Side-chain replacements in a nanobody against FlgN

The target is the flagellar protein FlgN from Thermosipho: MKDLLKNQINLLKSIIESFKLAERALIEKDVQNLTRHISKVEEYSFDFERLEEELNKEINKMGYKSIKEYIEKTNDSEVAYLLATLVENLNELTIVMSNFKNLVDFENKYFEFIKSLFSNSSTTSTYTKKGYGVNQKSLIDKVY

The starting nanobody, numbered sequentially rather than by an antibody scheme: EVQLVESGGGLVQAGGSLRLSCVASGIDIKSSFMAWYRQPPGNERDWVATIFSDFTKYADSVKGRFTVSRDNAKNTLYLQMNSLEPEDTATYYCWDFDHNIWGQGTLVTVSS

The two are predicted to dock like this:
Amino acid sequence: MKDLLKNQINLLKSIIESFKLAERALIEKDVQNLTRHISKVEEYSFDFERLEEELNKEINKMGYKSIKEYIEKTNDSEVAYLLATLVENLNELTIVMSNFKNLVDFENKYFEFIKSLFSNSSTTSTYTKKGYGVNQKSLIDKVY
Amino acid sequence: EVQLVESGGGLVQAGGSLRLSCVASGIDIKSSFMAWYRQPPGNERDWVATIFSDFTKYADSVKGRFTVSRDNAKNTLYLQMNSLEPEDTATYYCWDFDHNIWGQGTLVTVSS
């Protein structure tokens, strides 16, 4: 149980670092490193999910429904500390993922705006696919 | 609907104390994994303290000065902040991990 939690914490730290490196690669327009770091995120995420399944099996085998029930029934302070550390890293991962998504969304919006100044068909296609409407004159009027 | 509402922020002099409250509605926080976070001006959100069951954990920067607690009858999470310093200036957020919901935050300003 404790070793599985420690391994999950280490995987989360690796995912967080890989996202930070991917963010840097995106800013620097380094496509090769961006691809490499995103691939690492995917690999570590699969490993994290596998360890979570193993942890759940171990908890159920001990006769508990969850790790929270285990801690409440046994007062295992070391497992409680490891769980708190895991949750801290999950929250940091959420923040790092949101920052990366915002950067990607900014790049996409800027590119689509420039493209819409020269072509109507791409804007119409995006509008129809998402079921969401923005006309080119309205975008130009809101230009910055 | 699940909602967290923080209160108790304000302006305080260095060395002073404040008690923040986080009132939950639409959920029972008795068995929730709850935390306090803070976001200093111009910086990222930082972890402050965690509570679930009888277990508590604190960031090193606040250990010994801050105390997290829960009143299950009032469905309320508290953060007692003592010996406040200017670097404690931030917007303080309550977080429920079980439901992945944040409050809107309460501003704490510590003047020197």
């Amino acid at each position: 149980m404790k070793d599985l939690l420690k391994n999950q914490i280490n995987l989360l730290k690796s995912i967080i670092e890989s996202f930070k490196l991917a963010e840097r690669a995106l800013i620097e327009k380094d496509v090769q490193n961006l691809t490499r770091h995103i691939s690492k995120v995917e690999e570590y995420s699969f490993d994290f999910e596998r360890l979570e399944e193993e942890l759940n099996k171990e908890i159920n085998k001990m006769g508990y429904k969850s790790i929270k029930e285990y801690i409440e029934k046994t007062n295992d302070s070391e497992v409680a500390y490891l769980l708190a550390t895991l949750v801290e890293n999950l929250n940091e991962l959420t923040i790092v993922m949101s920052n990366f998504k915002n950067l990607v969304d900014f790049e996409n919006k800027y590119f689509e705006f420039i493209k819409s100044l020269f072509s109507n068909s791409s804007t119409t296609s995006t509008y129809t696919k998402k079921g969401y409407g923005v006309n080119q004159k309205s975008l130009i009027d809101k230009v910055y | 609907e699940v909602q967290l509402v923080e209160s108790g922020g304000g302006l305080v002099q260095a060395g002073g104390s404040l008690r923040l409250s986080c009132v939950a509605s639409g959920i029972d926080i008795k068995s929730s994994f709850m935390a306090w976070y803070r976001q200093p001006p111009g910086n990222e959100r930082d972890w402050v303290a965690t509570i679930f069951s009888d277990f508590t954990k604190y960031a090193d920067s606040v250990k010994g000065r801050f105390t997290v607690s829960r009143d299950n009858a009032k469905n309320t999470l508290y953060l007692q902040m003592n010996s406040l310093e200017p670097e404690d200036t931030a917007t303080y957020y309550c977080w429920d991990f079980d439901h992945n919901i944040w409050g809107q935050g309460t501003l704490v300003t510590v003047s020197s």

The structures and binding effects described here may be plausible, but all are computed and none is measured.

1. Q: In the binder's CDR2, F55 lies against target A80, Y81 and A84. What does F to L at position 55 do? A: Predicted affinity is essentially unchanged, and the starting design remains the baseline. Leucine still reaches target A80 and Y81 but not A84, and binder F97 loses touch with target L90. A smaller hydrophobic side chain seems adequate for this helical patch.

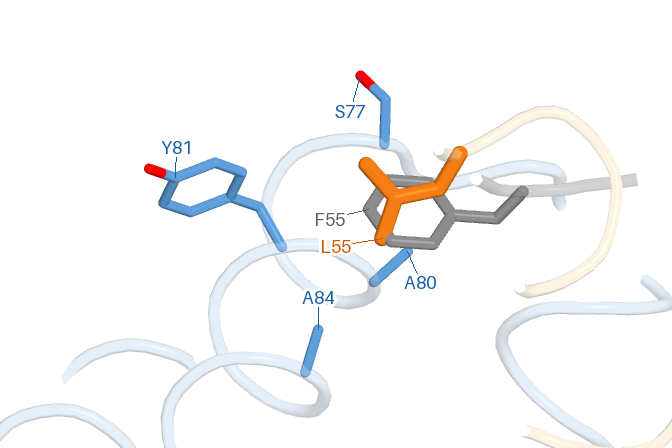
F to L at position 55 near target A80, Y81 and A84, with the old side chain gray, the new one orange and target residues blue. Throughout, dashed lines are the polar contacts of just the one model drawn; a bond that most other predictions lack is treated as absent in the text.

2. Q: Binder F33 in CDR1 contacts target L83 and A84, while D54 in CDR2 has no lasting partner. How do F to L at position 33 and D to N at position 54 fare together? A: The calculation favors this variant, which becomes the baseline. L33 rests on target L83 and V87, N54 remains free of steady contact, and binder F55 lets go of target A84. Leucine may fit the aliphatic patch better, or removing a negative charge may help, but neither replacement can be credited alone.

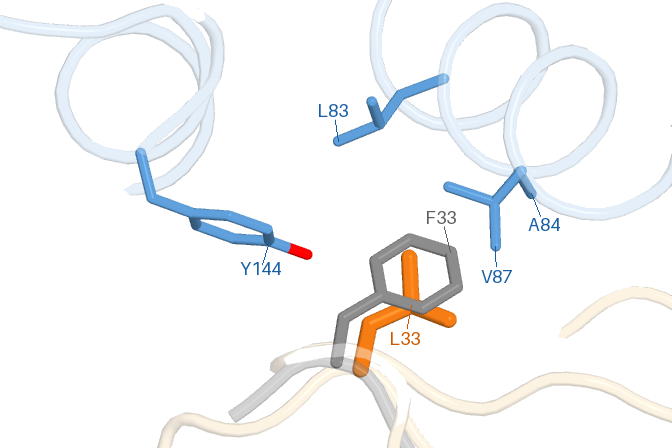
F to L at position 33, beside target L83, A84 and V87.

3. Q: Binder S53 in CDR2 makes no consistent contact, and N100 in CDR3 lies against target Q136 and hydrogen bonds to it. What follows from S to Y at position 53 with N to Y at position 100? A: Predicted affinity falls, so the baseline stays. Y53 meets target E72, and Y100 meets target I140 instead of Q136. The new ring contacts may not repay the lost hydrogen bond and the added bulk.

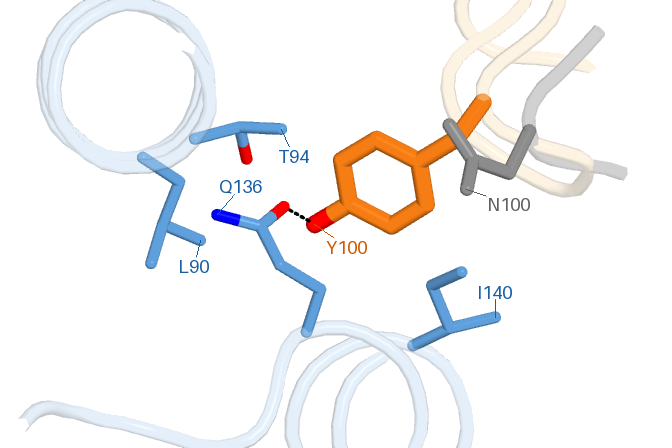
N to Y at position 100, with target Q136 and I140.

4. Q: In CDR1, binder S32 only grazes target K68. What if S to E at position 32 accompanies S to Y at position 53, the unengaged CDR2 serine? A: The result is a large predicted loss, and both replacements are dropped. The binder cannot be placed reliably on the target, so there are no contacts to show which one is responsible.

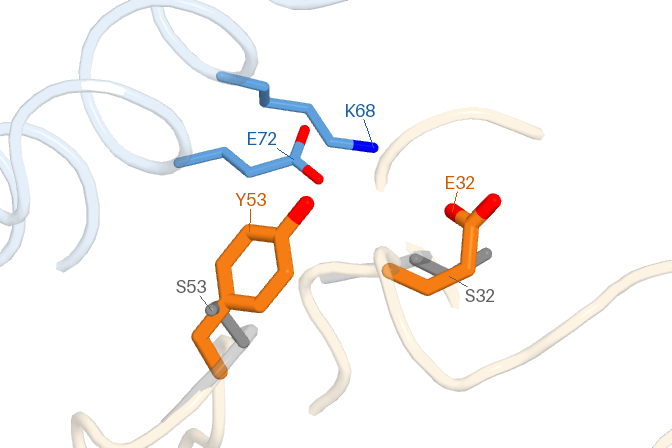
S to E at position 32 and S to Y at position 53, with target K68 and E72.

5. Q: Binder L33 touches target L83 and V87, while D98 in CDR3 forms a salt bridge with target K68 and leans on Y144. What comes of L to A at position 33 plus D to L at position 98? A: This variant is predicted to bind more weakly and is set aside. The binder sits differently, with A33 against target M97 and L98 against target V41 and E42. Removing both a hydrophobic contact and a charge pair probably leaves less to hold the earlier arrangement.

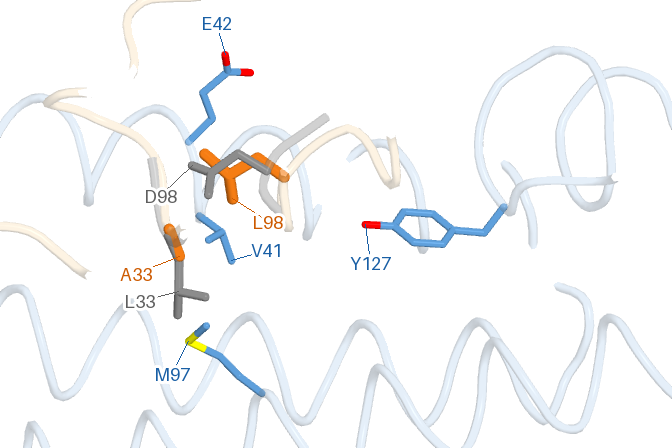
L to A at position 33 and D to L at position 98 near target V41, E42 and M97, with the old binder laid onto the new pose.

6. Q: In CDR3, binder D98 pairs with target K68, and binder N100 bonds to target Q136. What is the effect of D to N at position 98 and N to T at position 100? A: The calculation strongly disfavors the pair, and the baseline holds. No dependable binding geometry emerges. Asparagine resembles aspartate in shape but lacks its charge, so loss of the salt bridge is a plausible cause, though the threonine may contribute.

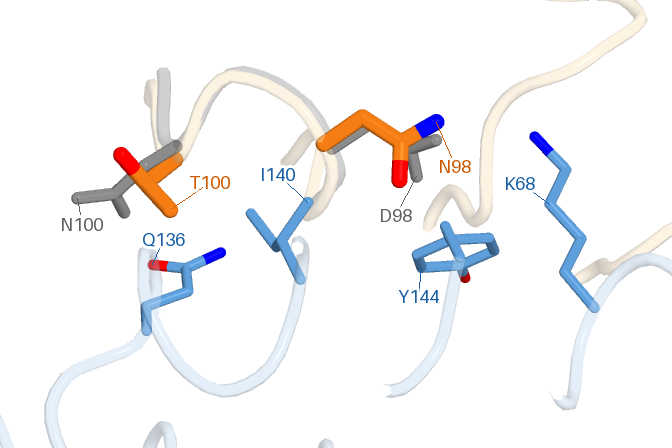
D to N at position 98 and N to T at position 100, laid onto the earlier design's pose near target K68, Q136 and Y144.

7. Q: Binder S53 has no steady partner in the baseline. How does S to Y at position 53 behave alone? A: Predicted affinity falls sharply, and serine stays. The complex has no trustworthy arrangement, which suggests that a bulky ring is hard to accommodate in this part of CDR2. The contacts do not explain why the loss is milder alongside binder Y100 in variant 3.

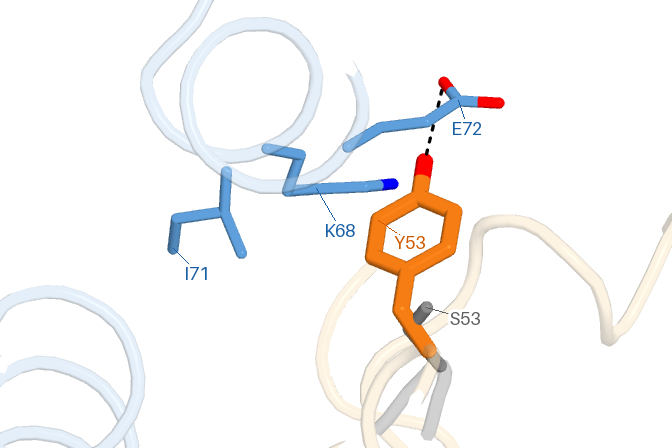
S to Y at position 53, with target K68, I71 and E72.

8. Q: In CDR3, binder D96 just brushes target Q136, whereas binder F97 contacts target V87, L90, Q136, L139 and I140 and makes a backbone hydrogen bond to Q136. What about D to R at position 96 with F to Y at position 97? A: They are predicted to destabilize the complex greatly and are not kept. The binder's placement becomes uncertain. Either the charge reversal or a hydroxyl entering a largely hydrophobic site could be to blame.

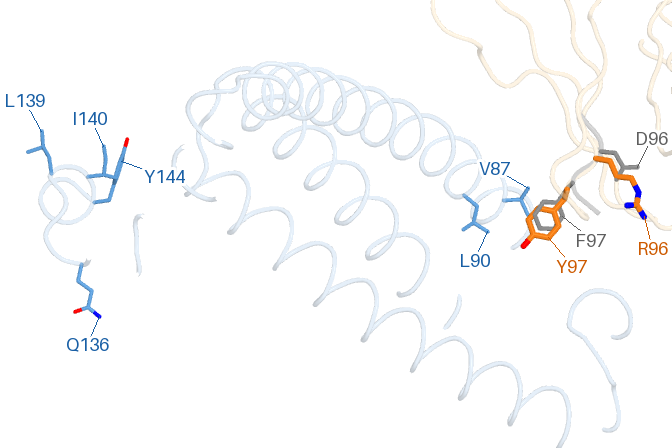
D to R at position 96 and F to Y at position 97, with target V87, L90, Q136, L139 and I140.

9. Q: Binder L33 sits on target L83 and V87, and binder N100 bonds to target Q136. Where do L to F at position 33 and N to S at position 100 lead? A: The calculation has no clear preference, so the baseline is unchanged. F33 touches target K68, L83, A84 and V87, S100 skims target Y144, and binder K57 gains close contact with target E88. The broader contacts may offset the lost hydrogen bond, or both replacements may matter little.

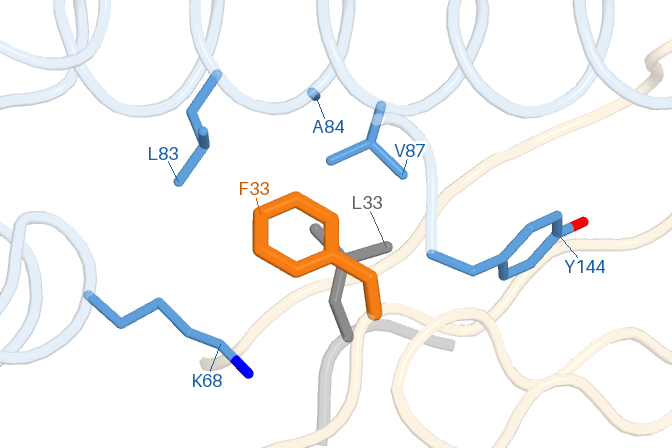
L to F at position 33, among target K68, L83, A84 and V87.

10. Q: Binder W95 in CDR3 rests against target V87 and N91. What happens with W to Q at position 95? A: The variant is predicted to bind more tightly and becomes the baseline. Q95 hydrogen bonds to target N91, while the contact with V87 goes, as does that between binder W102 and N91. The amide of N91 probably suits a polar partner better than a large ring.

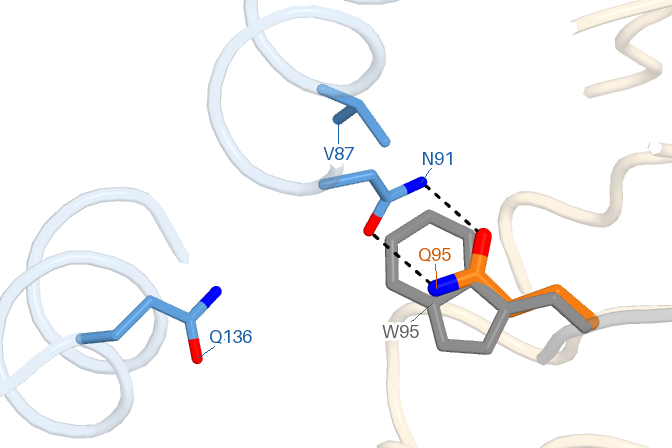
W to Q at position 95, beside target V87 and N91.

11. Q: Binder S32 still makes only glancing contact with target K68. What does S to E at position 32 do by itself? A: There is no appreciable predicted gain or loss, and serine is retained. Glutamate likewise only grazes K68, so a nearby opposite charge does not guarantee a salt bridge. Although the baseline differs, this fits tyrosine being the main problem in variant 4.

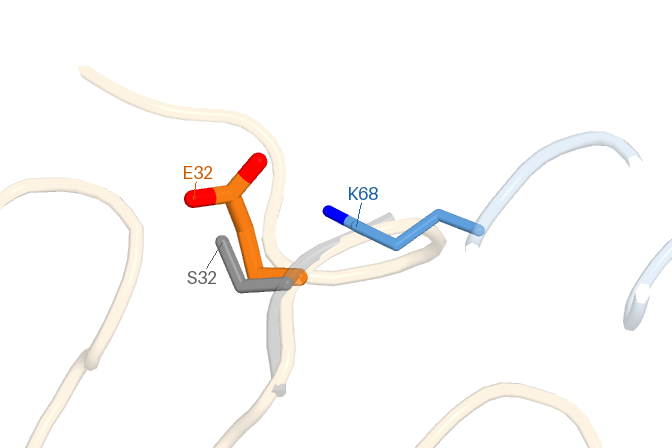
S to E at position 32, near target K68.

12. Q: Binder S53 now lightly touches target E72, and binder N100 has no steady partner. How do S to Y at position 53 and N to Y at position 100 fare on this baseline? A: They bring a predicted loss and are discarded. Y53 lies against target E72, Y100 finds no lasting contact, and binder F52 trades target E72 for L83. The ring at position 53 may disturb the seating of its neighbor.

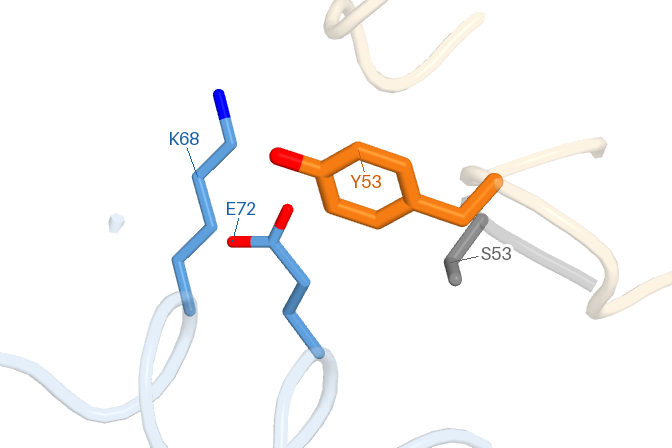
S to Y at position 53, near target K68 and E72.

13. Q: Binder S31 in CDR1 makes a backbone hydrogen bond to target K68, and binder F97 now contacts target V87, L90 and Y144. What results from S to T at position 31 and F to V at position 97? A: Binding is predicted to be much weaker, and the baseline stands. T31 keeps the backbone bond and binder K57 gains target A84, but V97 reaches only V87. Valine's shorter reach is the likelier cause, though it is not tested alone.

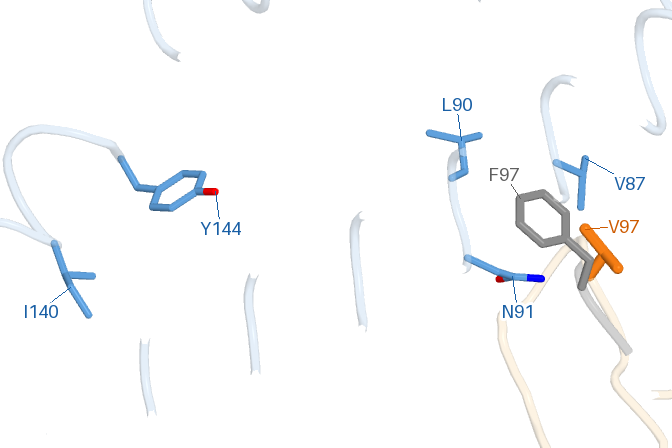
F to V at position 97, with target V87, L90 and Y144.

14. Q: In this baseline, binder F55 contacts only target A80. How does the complex respond to F to T at position 55? A: The calculation disfavors it, so phenylalanine remains. T55 touches target A80 and Y81, and binder F52 shifts from target E72 to L83. Since leucine is tolerated in variant 1, threonine may be too small or too polar to cover this patch well.

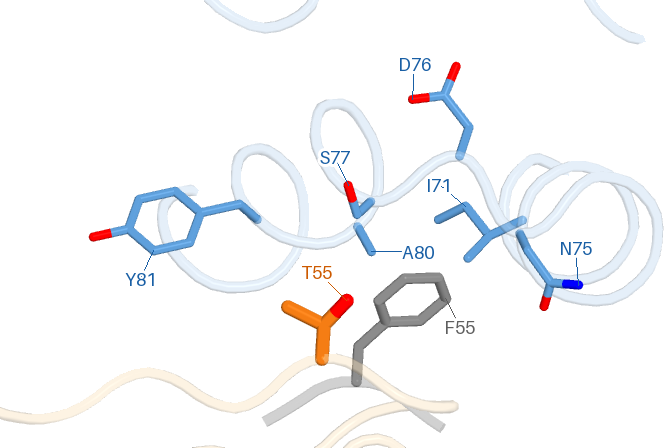
F to T at position 55, near target S77, A80 and Y81.

15. Q: The ring of binder F97 spans V87 and L90 on a target helix and Y144 in a target loop. What does G in its place do, that is, F to G at position 97? A: Predicted affinity drops steeply, and the variant is rejected. No reliable bound structure is found. Glycine removes the side chain and can loosen CDR3, so the ring probably serves as a hydrophobic anchor.

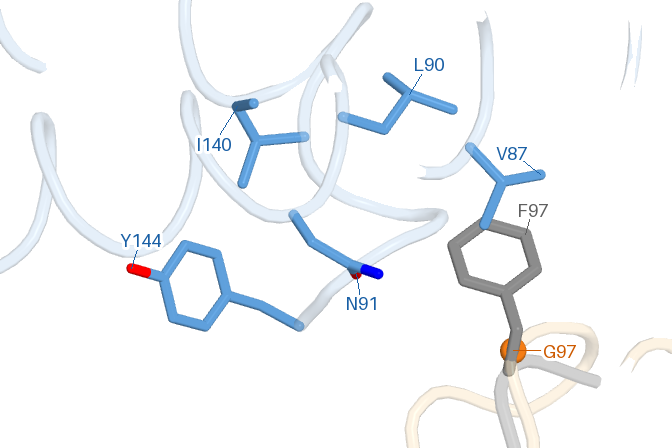
F to G at position 97, with target V87, L90 and Y144.

16. Q: Binder D98 forms a salt bridge with target K68 and touches Y144. What is the outcome of D to E at position 98? A: It is predicted to destabilize the complex, and aspartate stays. E98 keeps the salt bridge but loses Y144, while binder F52 exchanges target E72 for L83. Length appears to matter here as well as charge.

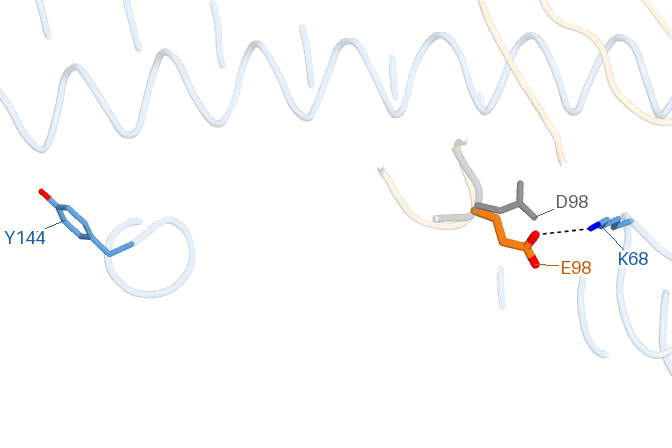
D to E at position 98, with target K68 and Y144.

17. Q: Binder S53 brushes target E72, and binder F97 lies on target V87, L90 and Y144. What do S to H at position 53 and F to Q at position 97 yield? A: The predicted loss is large, and neither is adopted. H53 contacts target E72 and hydrogen bonds to N75, and binder E44 gains a hydrogen bond to target N99, but Q97 retains only V87. The new polar contacts apparently cannot make up for the missing ring, although histidine may carry its own cost.

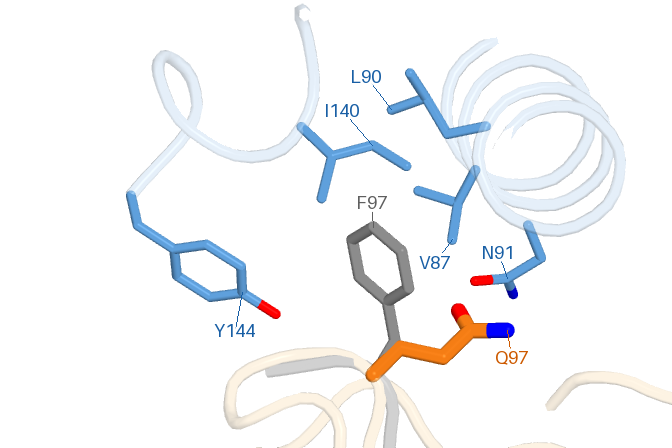
F to Q at position 97, with target V87, L90 and Y144.

The best design overall is variant 10, which carries F to L at position 33, D to N at position 54 and W to Q at position 95. It is predicted to bind much more tightly than the start, with moderate confidence in the modelled interface.

Its sequence is: EVQLVESGGGLVQAGGSLRLSCVASGIDIKSSLMAWYRQPPGNERDWVATIFSNFTKYADSVKGRFTVSRDNAKNTLYLQMNSLEPEDTATYYCQDFDHNIWGQGTLVTVSS

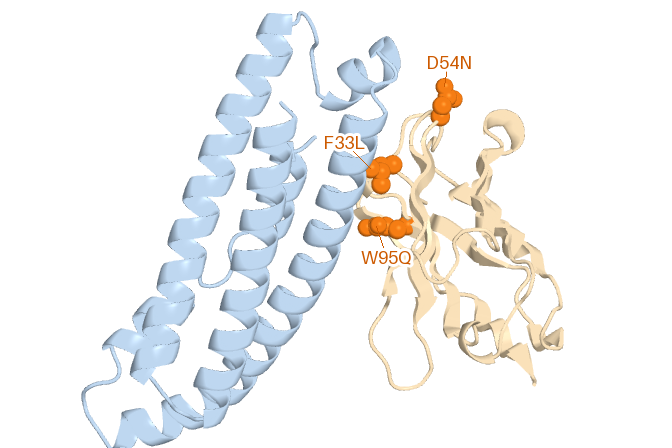
The whole final complex, with the target pale blue, the binder pale orange and the side chains that differ from the start as orange spheres.

Against this target, the predictions favor hydrophobic cover for the helical surface from A80 to L90. Binder F97 appears central, joining target V87 and L90 to Y144. Position 33 suits leucine or phenylalanine against target L83 and V87, and position 55 accepts either beside target A80. Binder F52, never varied, rests on target K68, I71 and E72.

Around that surface, the calculation prefers closely matched polar groups: aspartate at position 98 for target K68, and glutamine rather than tryptophan at position 95 for target N91. In the model, binder Y37 also hydrogen bonds to target N91, and binder S31 makes a backbone bond to target K68. Binder K57 bonds to target T85 and forms a salt bridge with target E88, which binder W47 also touches.

The predictions argue against replacing F97, lengthening or neutralizing D98, putting threonine at position 55 or putting a bulky ring at position 53, though some of that evidence comes from paired replacements. Extra contacts alone are a poor guide to predicted affinity.